The binding site on this nonstructural protein from an unclassified member of the Microviridae poses a problem of mixed chemistry. Aromatic and aliphatic side chains lie among polar and charged ones, across helix, strand and loop, so a binder has to cover nonpolar surface without burying polar groups that lack a partner.

Target sequence: MFLYSIYDKRACEFSFPVVLKNDSVAIRWFENSVNQLPAQNYFDYELHEVGAWDSETGITAVNRRVIEVQREEK

Starting design, a nanobody (VHH) of 116 residues: EVQLQASGGGLVQAGGSLRLSCAASRSLSRDDPLGWYRQAPGKQRELVASILGDSLTYYPDSVKGRFAISRDNAENTVYLQMNSLKPEDTAVYYCNTIDEDGDFFWGQGTQVTVSS

Computed backbone of the complex, before any changes:
């Protein structure tokens, strides 16, 4: 499992992370989250992997990787 | 598919407290993303609490120090304790989770009304 966060480029802050299975699930979560915002610039937000998670031990890695999300048009 | 039921809303005077409950239709794992959102008329739905694992929590500044999220995995329930309520907290409150495909699932909302 991995930790994913949405970076708001205007506010310069990361969202509270969520635990998701892989990048494909995280991309869907990202798209659903941004689509709830009013007429917003989709490009103001970035999807990041920010770590790894294990249900018995907690956070097992801290890292950052920007995930490309440029496949959909609305 | 997870089904969520939010309850515990009502009418309360400013400075009062309410405790919201959200029951899930299946066992909740510590990996399940859980959150409370609210939506006032004419406004966007906004996050008011999130929990990761058993105790890692987040609150926006508007409710920090007044709201507390918790979970009871044995009862498949997540709670939102709301203290020092203000008229600005008046909204429909929703709980949510994210399924294995990354789609949000929302409970039915519960109305919270804070009178001045």
């Amino acid at each position: 499992m991995f930790l994913y966060s949405i970076y708001d480029k205007r506010a310069c802050e990361f969202s509270f992370p969520v635990v998701l299975k892989n990048d494909s699930v995280a991309i869907r979560w990202f798209e659903n989250s941004v689509n709830q915002l009013p007429a917003q610039n989709y490009f103001d937000y970035e999807l990041h992997e920010v770590g790894a998670w294990d249900s018995e031990t907690g956070i097992t890695a801290v890292n950052r990787r920007v995930i490309e999300v440029q496949r959909e048009e609305k | 598919e997870v089904q969520l039921q939010a309850s515990g809303g009502g009418l309360v005077q400013a400075g009062g407290s309410l405790r919201l409950s959200c029951a899930a239709s299946r066992s909740l794992s510590r990996d399940d993303p859980l959150g409370w959102y609210r939506q006032a008329p004419g406004k966007q739905r906004e996050l008011v609490a999130s929990i990761l694992g058993d105790s890692l929590t987040y609150y926006p500044d508007s409710v920090k120090g007044r709201f507390a999220i918790s979970r009871d995995n044995a009862e498949n329930t997540v709670y939102l304790q709301m203290n020092s309520l203000k008229p600005e907290d008046t909204a429909v409150y929703y709980c949510n989770t994210i399924d294995e495909d990354g789609d949000f699932f929302w409970g039915q909302g519960t109305q919270v009304t804070v009178s001045s």

All structures and outcomes below are computed predictions, and none has been checked by experiment. Residues are numbered sequentially along each chain, not by an antibody scheme, and every mutation is in the binder.

Introduced into the starting design, R30->S in CDR1 produces a predicted loss in binding. Neither version can be placed reliably on the target, so contacts cannot explain the cost of trading a long, cationic side chain for a small hydroxyl. The starting design is kept.

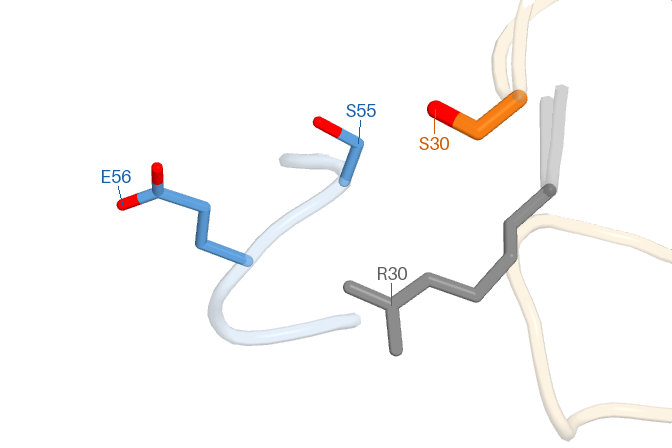
R30->S with target S55 and E56, showing the old side chain in gray, the new one in orange and target residues in blue. Throughout, dashed lines are the polar contacts of just the one model drawn; the text goes by what most predictions agree on, which may be fewer bonds.

Against the starting design, the R30->I candidate loses on predicted affinity. A branched hydrocarbon thus also falls short of arginine, again with no dependable model of the complex to show why.

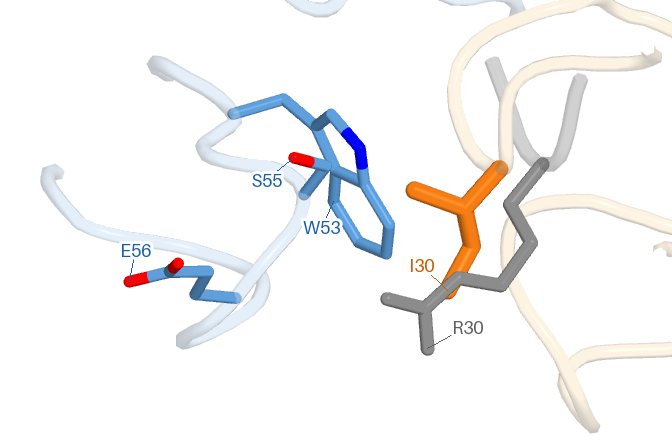
R30->I with target W53, S55 and E56.

For the Y58->A candidate, computed affinity falls relative to the starting design. The mutation strips an aromatic ring from CDR2, which may remove useful packing surface, but the binding geometry is uncertain both before and after.

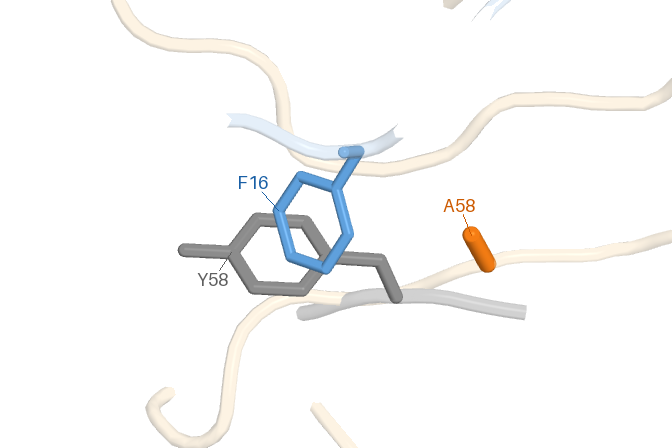
Y58->A with target F16.

Predicted binding strength for the D101->E candidate seems about level with the starting design. This CDR3 side chain keeps its charge and gains a methylene group. The complex remains poorly defined, and D101 stays.

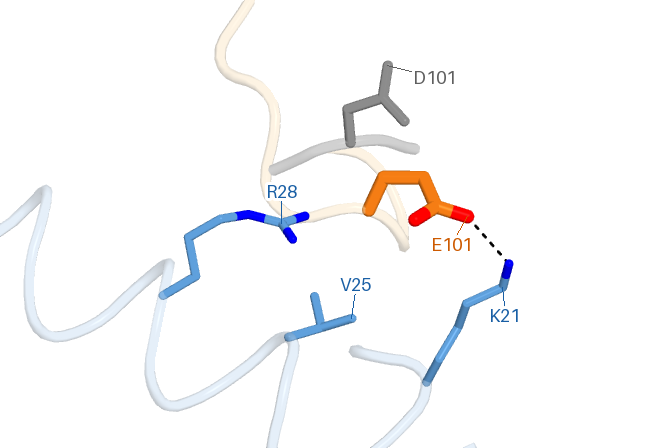
D101->E with target K21, V25 and R28, the old binder overlaid on the new pose.

One would expect the E100->A candidate to bind more tightly than the starting design. A well-defined complex now emerges, in which A100 of CDR3 rests against target K21 and the two backbones share a hydrogen bond. Although glutamate might seem a natural partner for lysine, the smaller side chain plausibly lets the main chains approach. This candidate becomes the best design so far.

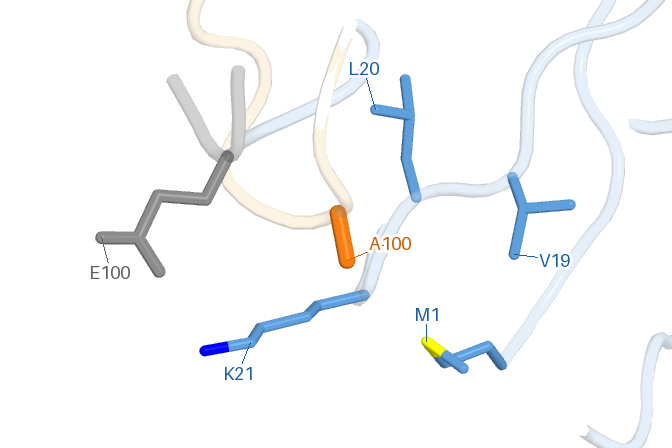
E100->A with target M1, V19, L20 and K21, the old binder overlaid on the new pose.

Under P33->Y and F104->L together, modelled affinity moves sharply downward. Beforehand, P33 in CDR1 lies against target F16 and V18, and F104 in CDR3 against target W29. Afterward the binder has no reliable placement. The two effects cannot be separated, and neither mutation is kept.

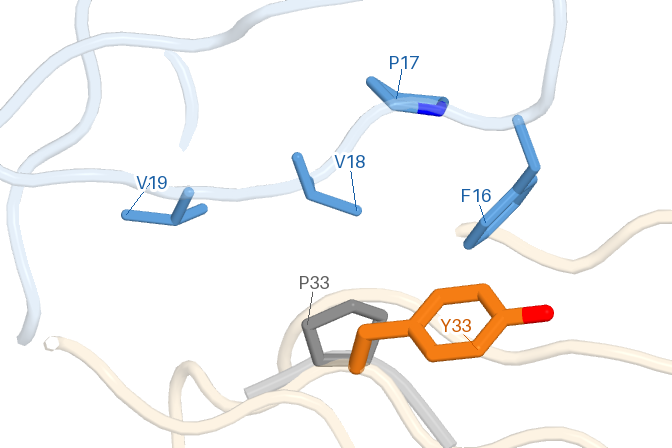
P33->Y, overlaid on the earlier pose, with target F16, P17, V18 and V19.

Introduced into the best design so far, P33->M produces essentially no net change in predicted binding. Methionine covers target F16 and V18 as proline does, suggesting that a longer nonpolar side chain adds little here. Proline remains.

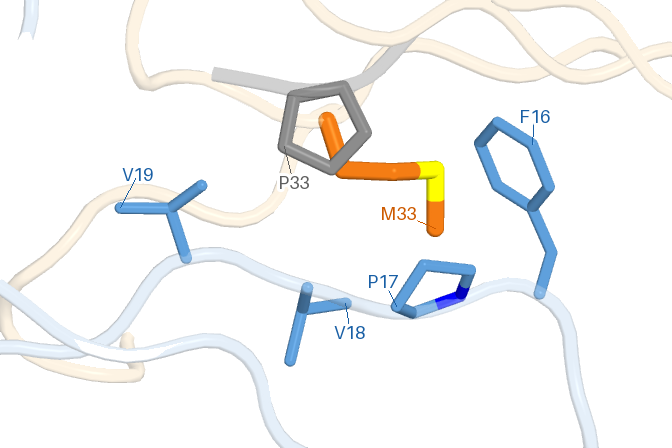
P33->M with target F16, P17, V18 and V19.

Against the best design so far, the P33->Q candidate wins on predicted affinity. Glutamine preserves the packing against target F16 and V18 and adds a hydrogen bond to the backbone of target P17, a likely source of the gain. Elsewhere, binder L52 comes into contact with target P17, while binder I98 leaves target W29. The mutation is carried forward.

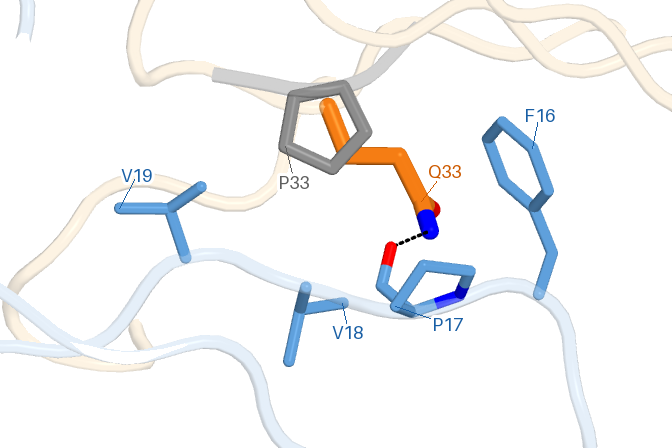
P33->Q with target F16, P17, V18 and V19.

For the candidate combining S50->N and G53->S in CDR2, computed affinity falls steeply. In the best design so far, S50 sits against target F16 and G53 grazes target W53, whereas the candidate yields no well-defined complex. Both residues grow, so crowding is possible, but neither can be singled out.

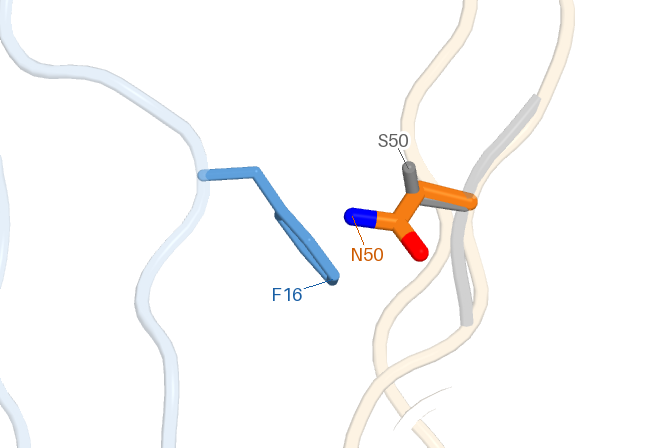
S50->N, overlaid on the earlier pose, with target F16.

Predicted binding strength with S50->D and G102->Y seems far lower than for the best design so far. A charge replaces the serine beside target F16, and a large ring replaces a CDR3 glycine that skims target L20, V25 and W29. Either could explain why the binder no longer docks reliably, and both are discarded.

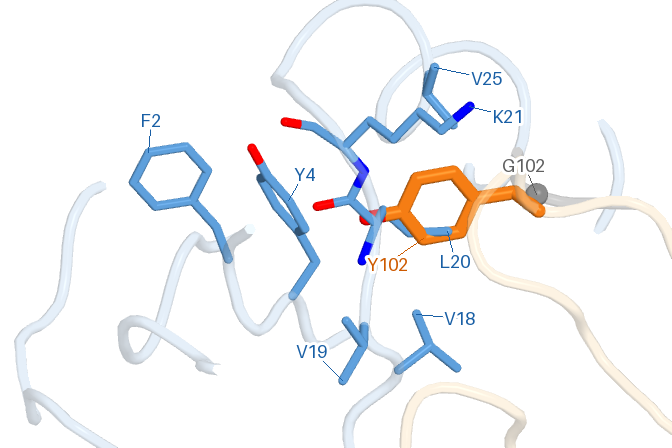
G102->Y, overlaid on the earlier pose, with target F2, Y4, V18, V19, L20, K21 and V25.

One would expect the D103->V candidate to bind about as tightly as the best design so far. D103 in CDR3 only brushes target R28, and valine makes no consistent contact, so the carboxylate appears to contribute little. The mutation is not adopted.

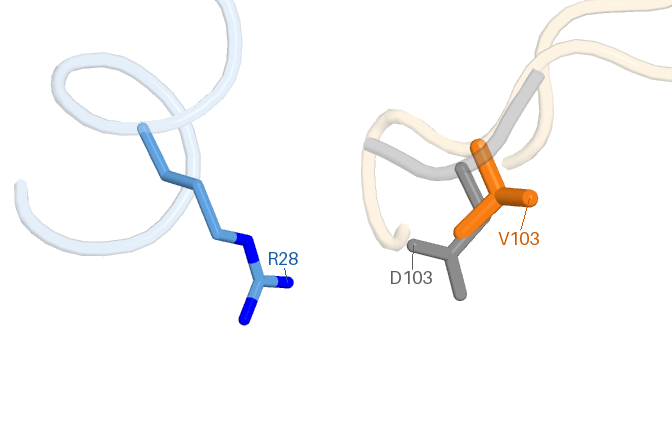
D103->V with target R28.

Under S50->G and F104->Q together, modelled affinity moves upward. Glycine retains only a glancing contact with target F16, and glutamine gives up the packing of F104 against target W29 without finding a steady replacement. These reduced contacts do not explain the gain, which cannot be assigned to either mutation alone. Both enter the best design so far.

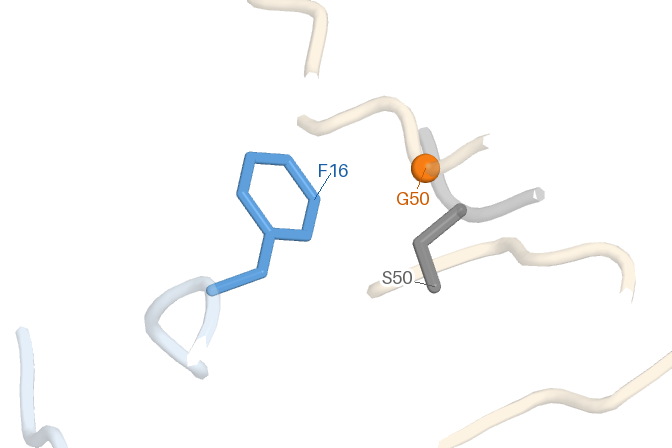
S50->G with target F16.

Introduced into this new background, L56->F in CDR2 produces little net change in predicted binding. Leucine meets target I59, and phenylalanine reaches target F16 and P17 as well. The wider contact brings no evident benefit, so L56 stays.

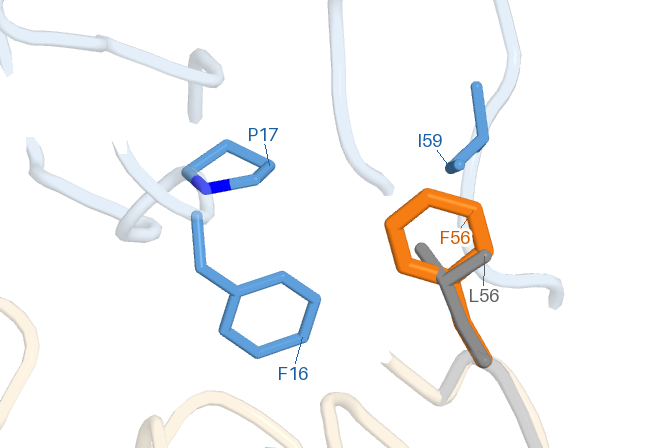
L56->F with target F16, P17 and I59.

Against the best design so far, the Q33->Y candidate loses on predicted affinity. In the current background, Q33 forms hydrogen bonds to the backbone of target F16 as well as P17. Tyrosine still covers target F16 and V18 but forfeits those bonds, and binder I98 loses contact with target V18. This supports the inference that glutamine's advantage lies in its amide.

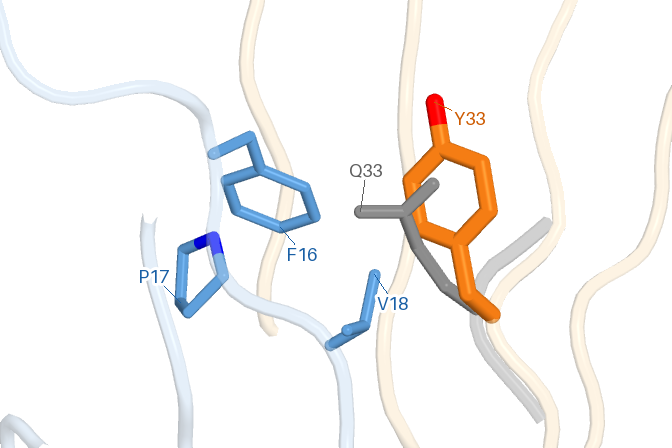
Q33->Y with target F16, P17 and V18.

For the R30->F candidate, computed affinity stays roughly level. Arginine makes only marginal contact with target W53, S55 and E56, while phenylalanine settles against target W53, S55, T57 and G58. Much of that surface is small or polar residues, which may offer a ring little reward. R30 is retained.

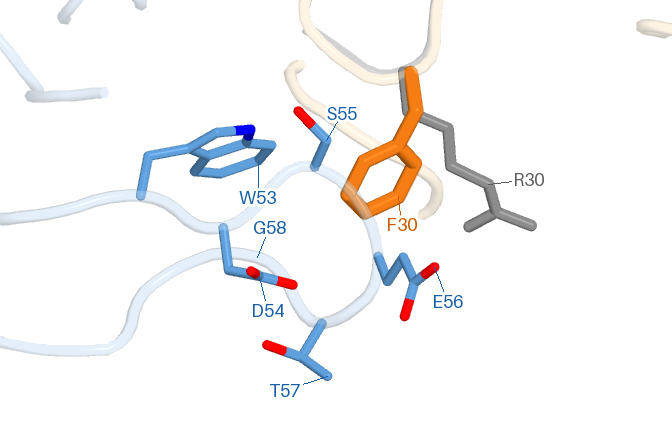
R30->F with target W53, D54, S55, E56, T57 and G58.

Predicted binding strength for the D31->G candidate seems far lower than for the best design so far. D31 in CDR1 fits against target M1, V19 and S55 and forms hydrogen bonds with target W53 and S55. Without its side chain the binder has no dependable position, which suggests that this aspartate is an anchor.

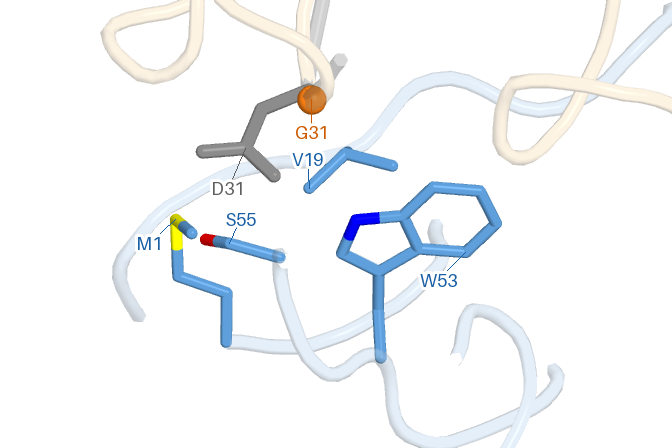
D31->G, overlaid on the earlier pose, with target M1, V19, W53 and S55.

One would expect the candidate with R30->T and D31->W to bind much more weakly than the best design so far. T30 is peripheral, like arginine, lightly touching target W53 and S55. W31 presses against target M1, V19, W53 and S55 but lacks the hydrogen bonds of aspartate. Their loss is a plausible cause, although R30->T may contribute.

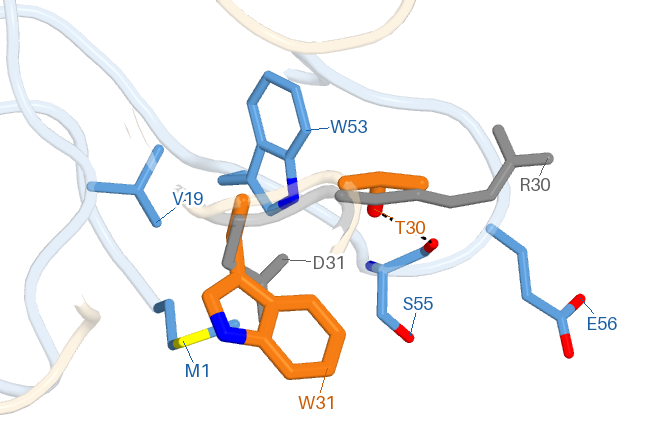
D31->W and R30->T with target M1, V19, W53, S55 and E56.

Under G50->Y and G102->S together, modelled affinity moves far downward. Where the glycines made only faint contact, Y50 lies against target F16 and bonds to the backbone of target P17, and S102 meets target W29. Binder L47 also reaches target F16. However, binder Q33 loses its packing against F16 and its hydrogen bonds to the target backbone. The new contacts may displace better ones, though neither mutation is tested alone.

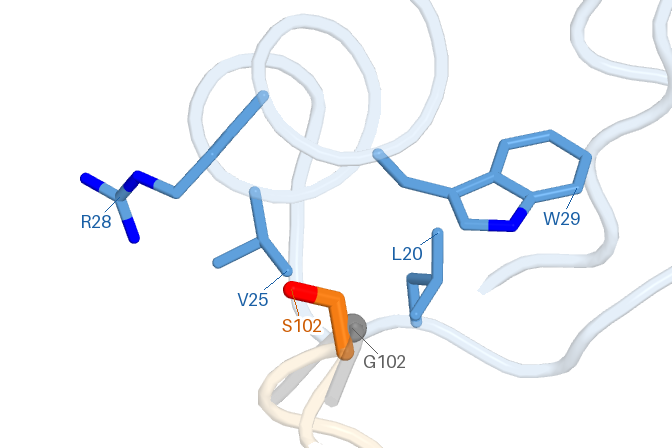
G102->S with target L20, V25, R28 and W29.

Introduced into the best design so far, G50->R produces a large predicted loss in binding. Glycine just reaches target F16, and with arginine the complex is no longer well defined. A long, charged side chain probably fits poorly beside that ring, and G50 stays.

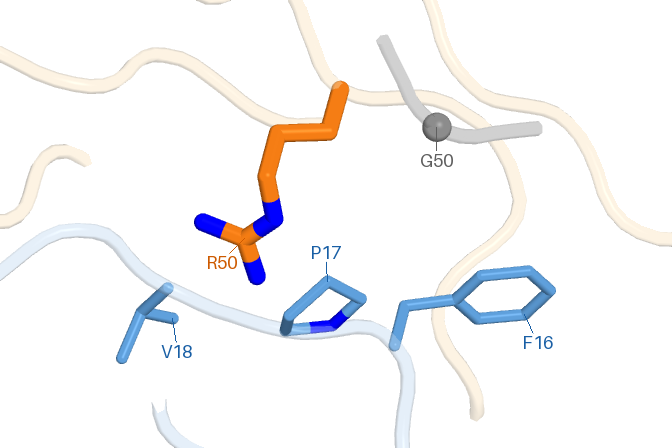
G50->R, overlaid on the earlier pose, with target F16, P17 and V18.

The best design overall carries P33->Q, S50->G, E100->A and F104->Q. It is predicted to bind far better than the starting design, through a confidently modelled interface.

Final sequence: EVQLQASGGGLVQAGGSLRLSCAASRSLSRDDQLGWYRQAPGKQRELVAGILGDSLTYYPDSVKGRFAISRDNAENTVYLQMNSLKPEDTAVYYCNTIDADGDQFWGQGTQVTVSS

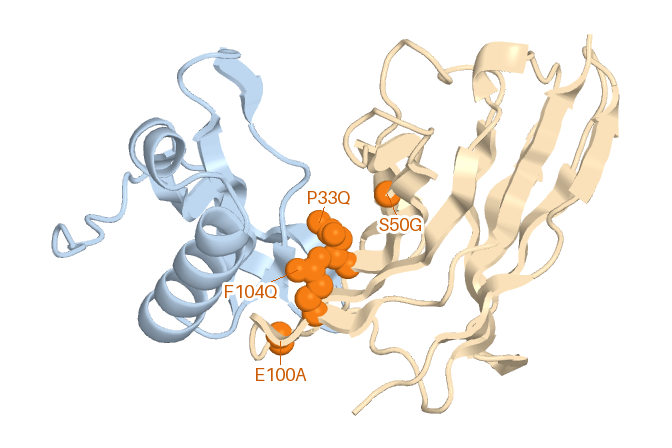
The final complex, with the target in pale blue, the binder in pale orange and side chains that differ from the start as orange spheres.

The predictions favor a binder that combines packing with well-placed hydrogen bonds. In CDR1, that means aspartate at position 31, bonded to target W53 and S55, and glutamine at 33, which covers target F16 and V18 while bonding to the backbone of F16 and P17. In CDR3, alanine is preferred to glutamate at 100, where the backbone pairs with that of target K21. The acidic D101 forms a salt bridge with the same lysine and a backbone hydrogen bond with target R28. Nonpolar and aromatic binder residues complete the interface: L52 against target F16, P17 and W53, L56 against I59, Y58 against F16, and I98 against V18.

The predictions also favor glycine at binder position 50 together with glutamine at 104. They disfavor replacing D31, truncating Y58, and placing tyrosine at 33 or, in the starting background, serine or isoleucine at 30. Every candidate with a residue larger than serine at 50 fares far worse, although only arginine is tested alone, and the evidence against enlarging G53 or G102 comes only from such paired mutations. Extra hydrophobic bulk at 30, 33 or 56 brings no predicted gain, so preserving the hydrogen bonds appears to matter more than enlarging the contact surface.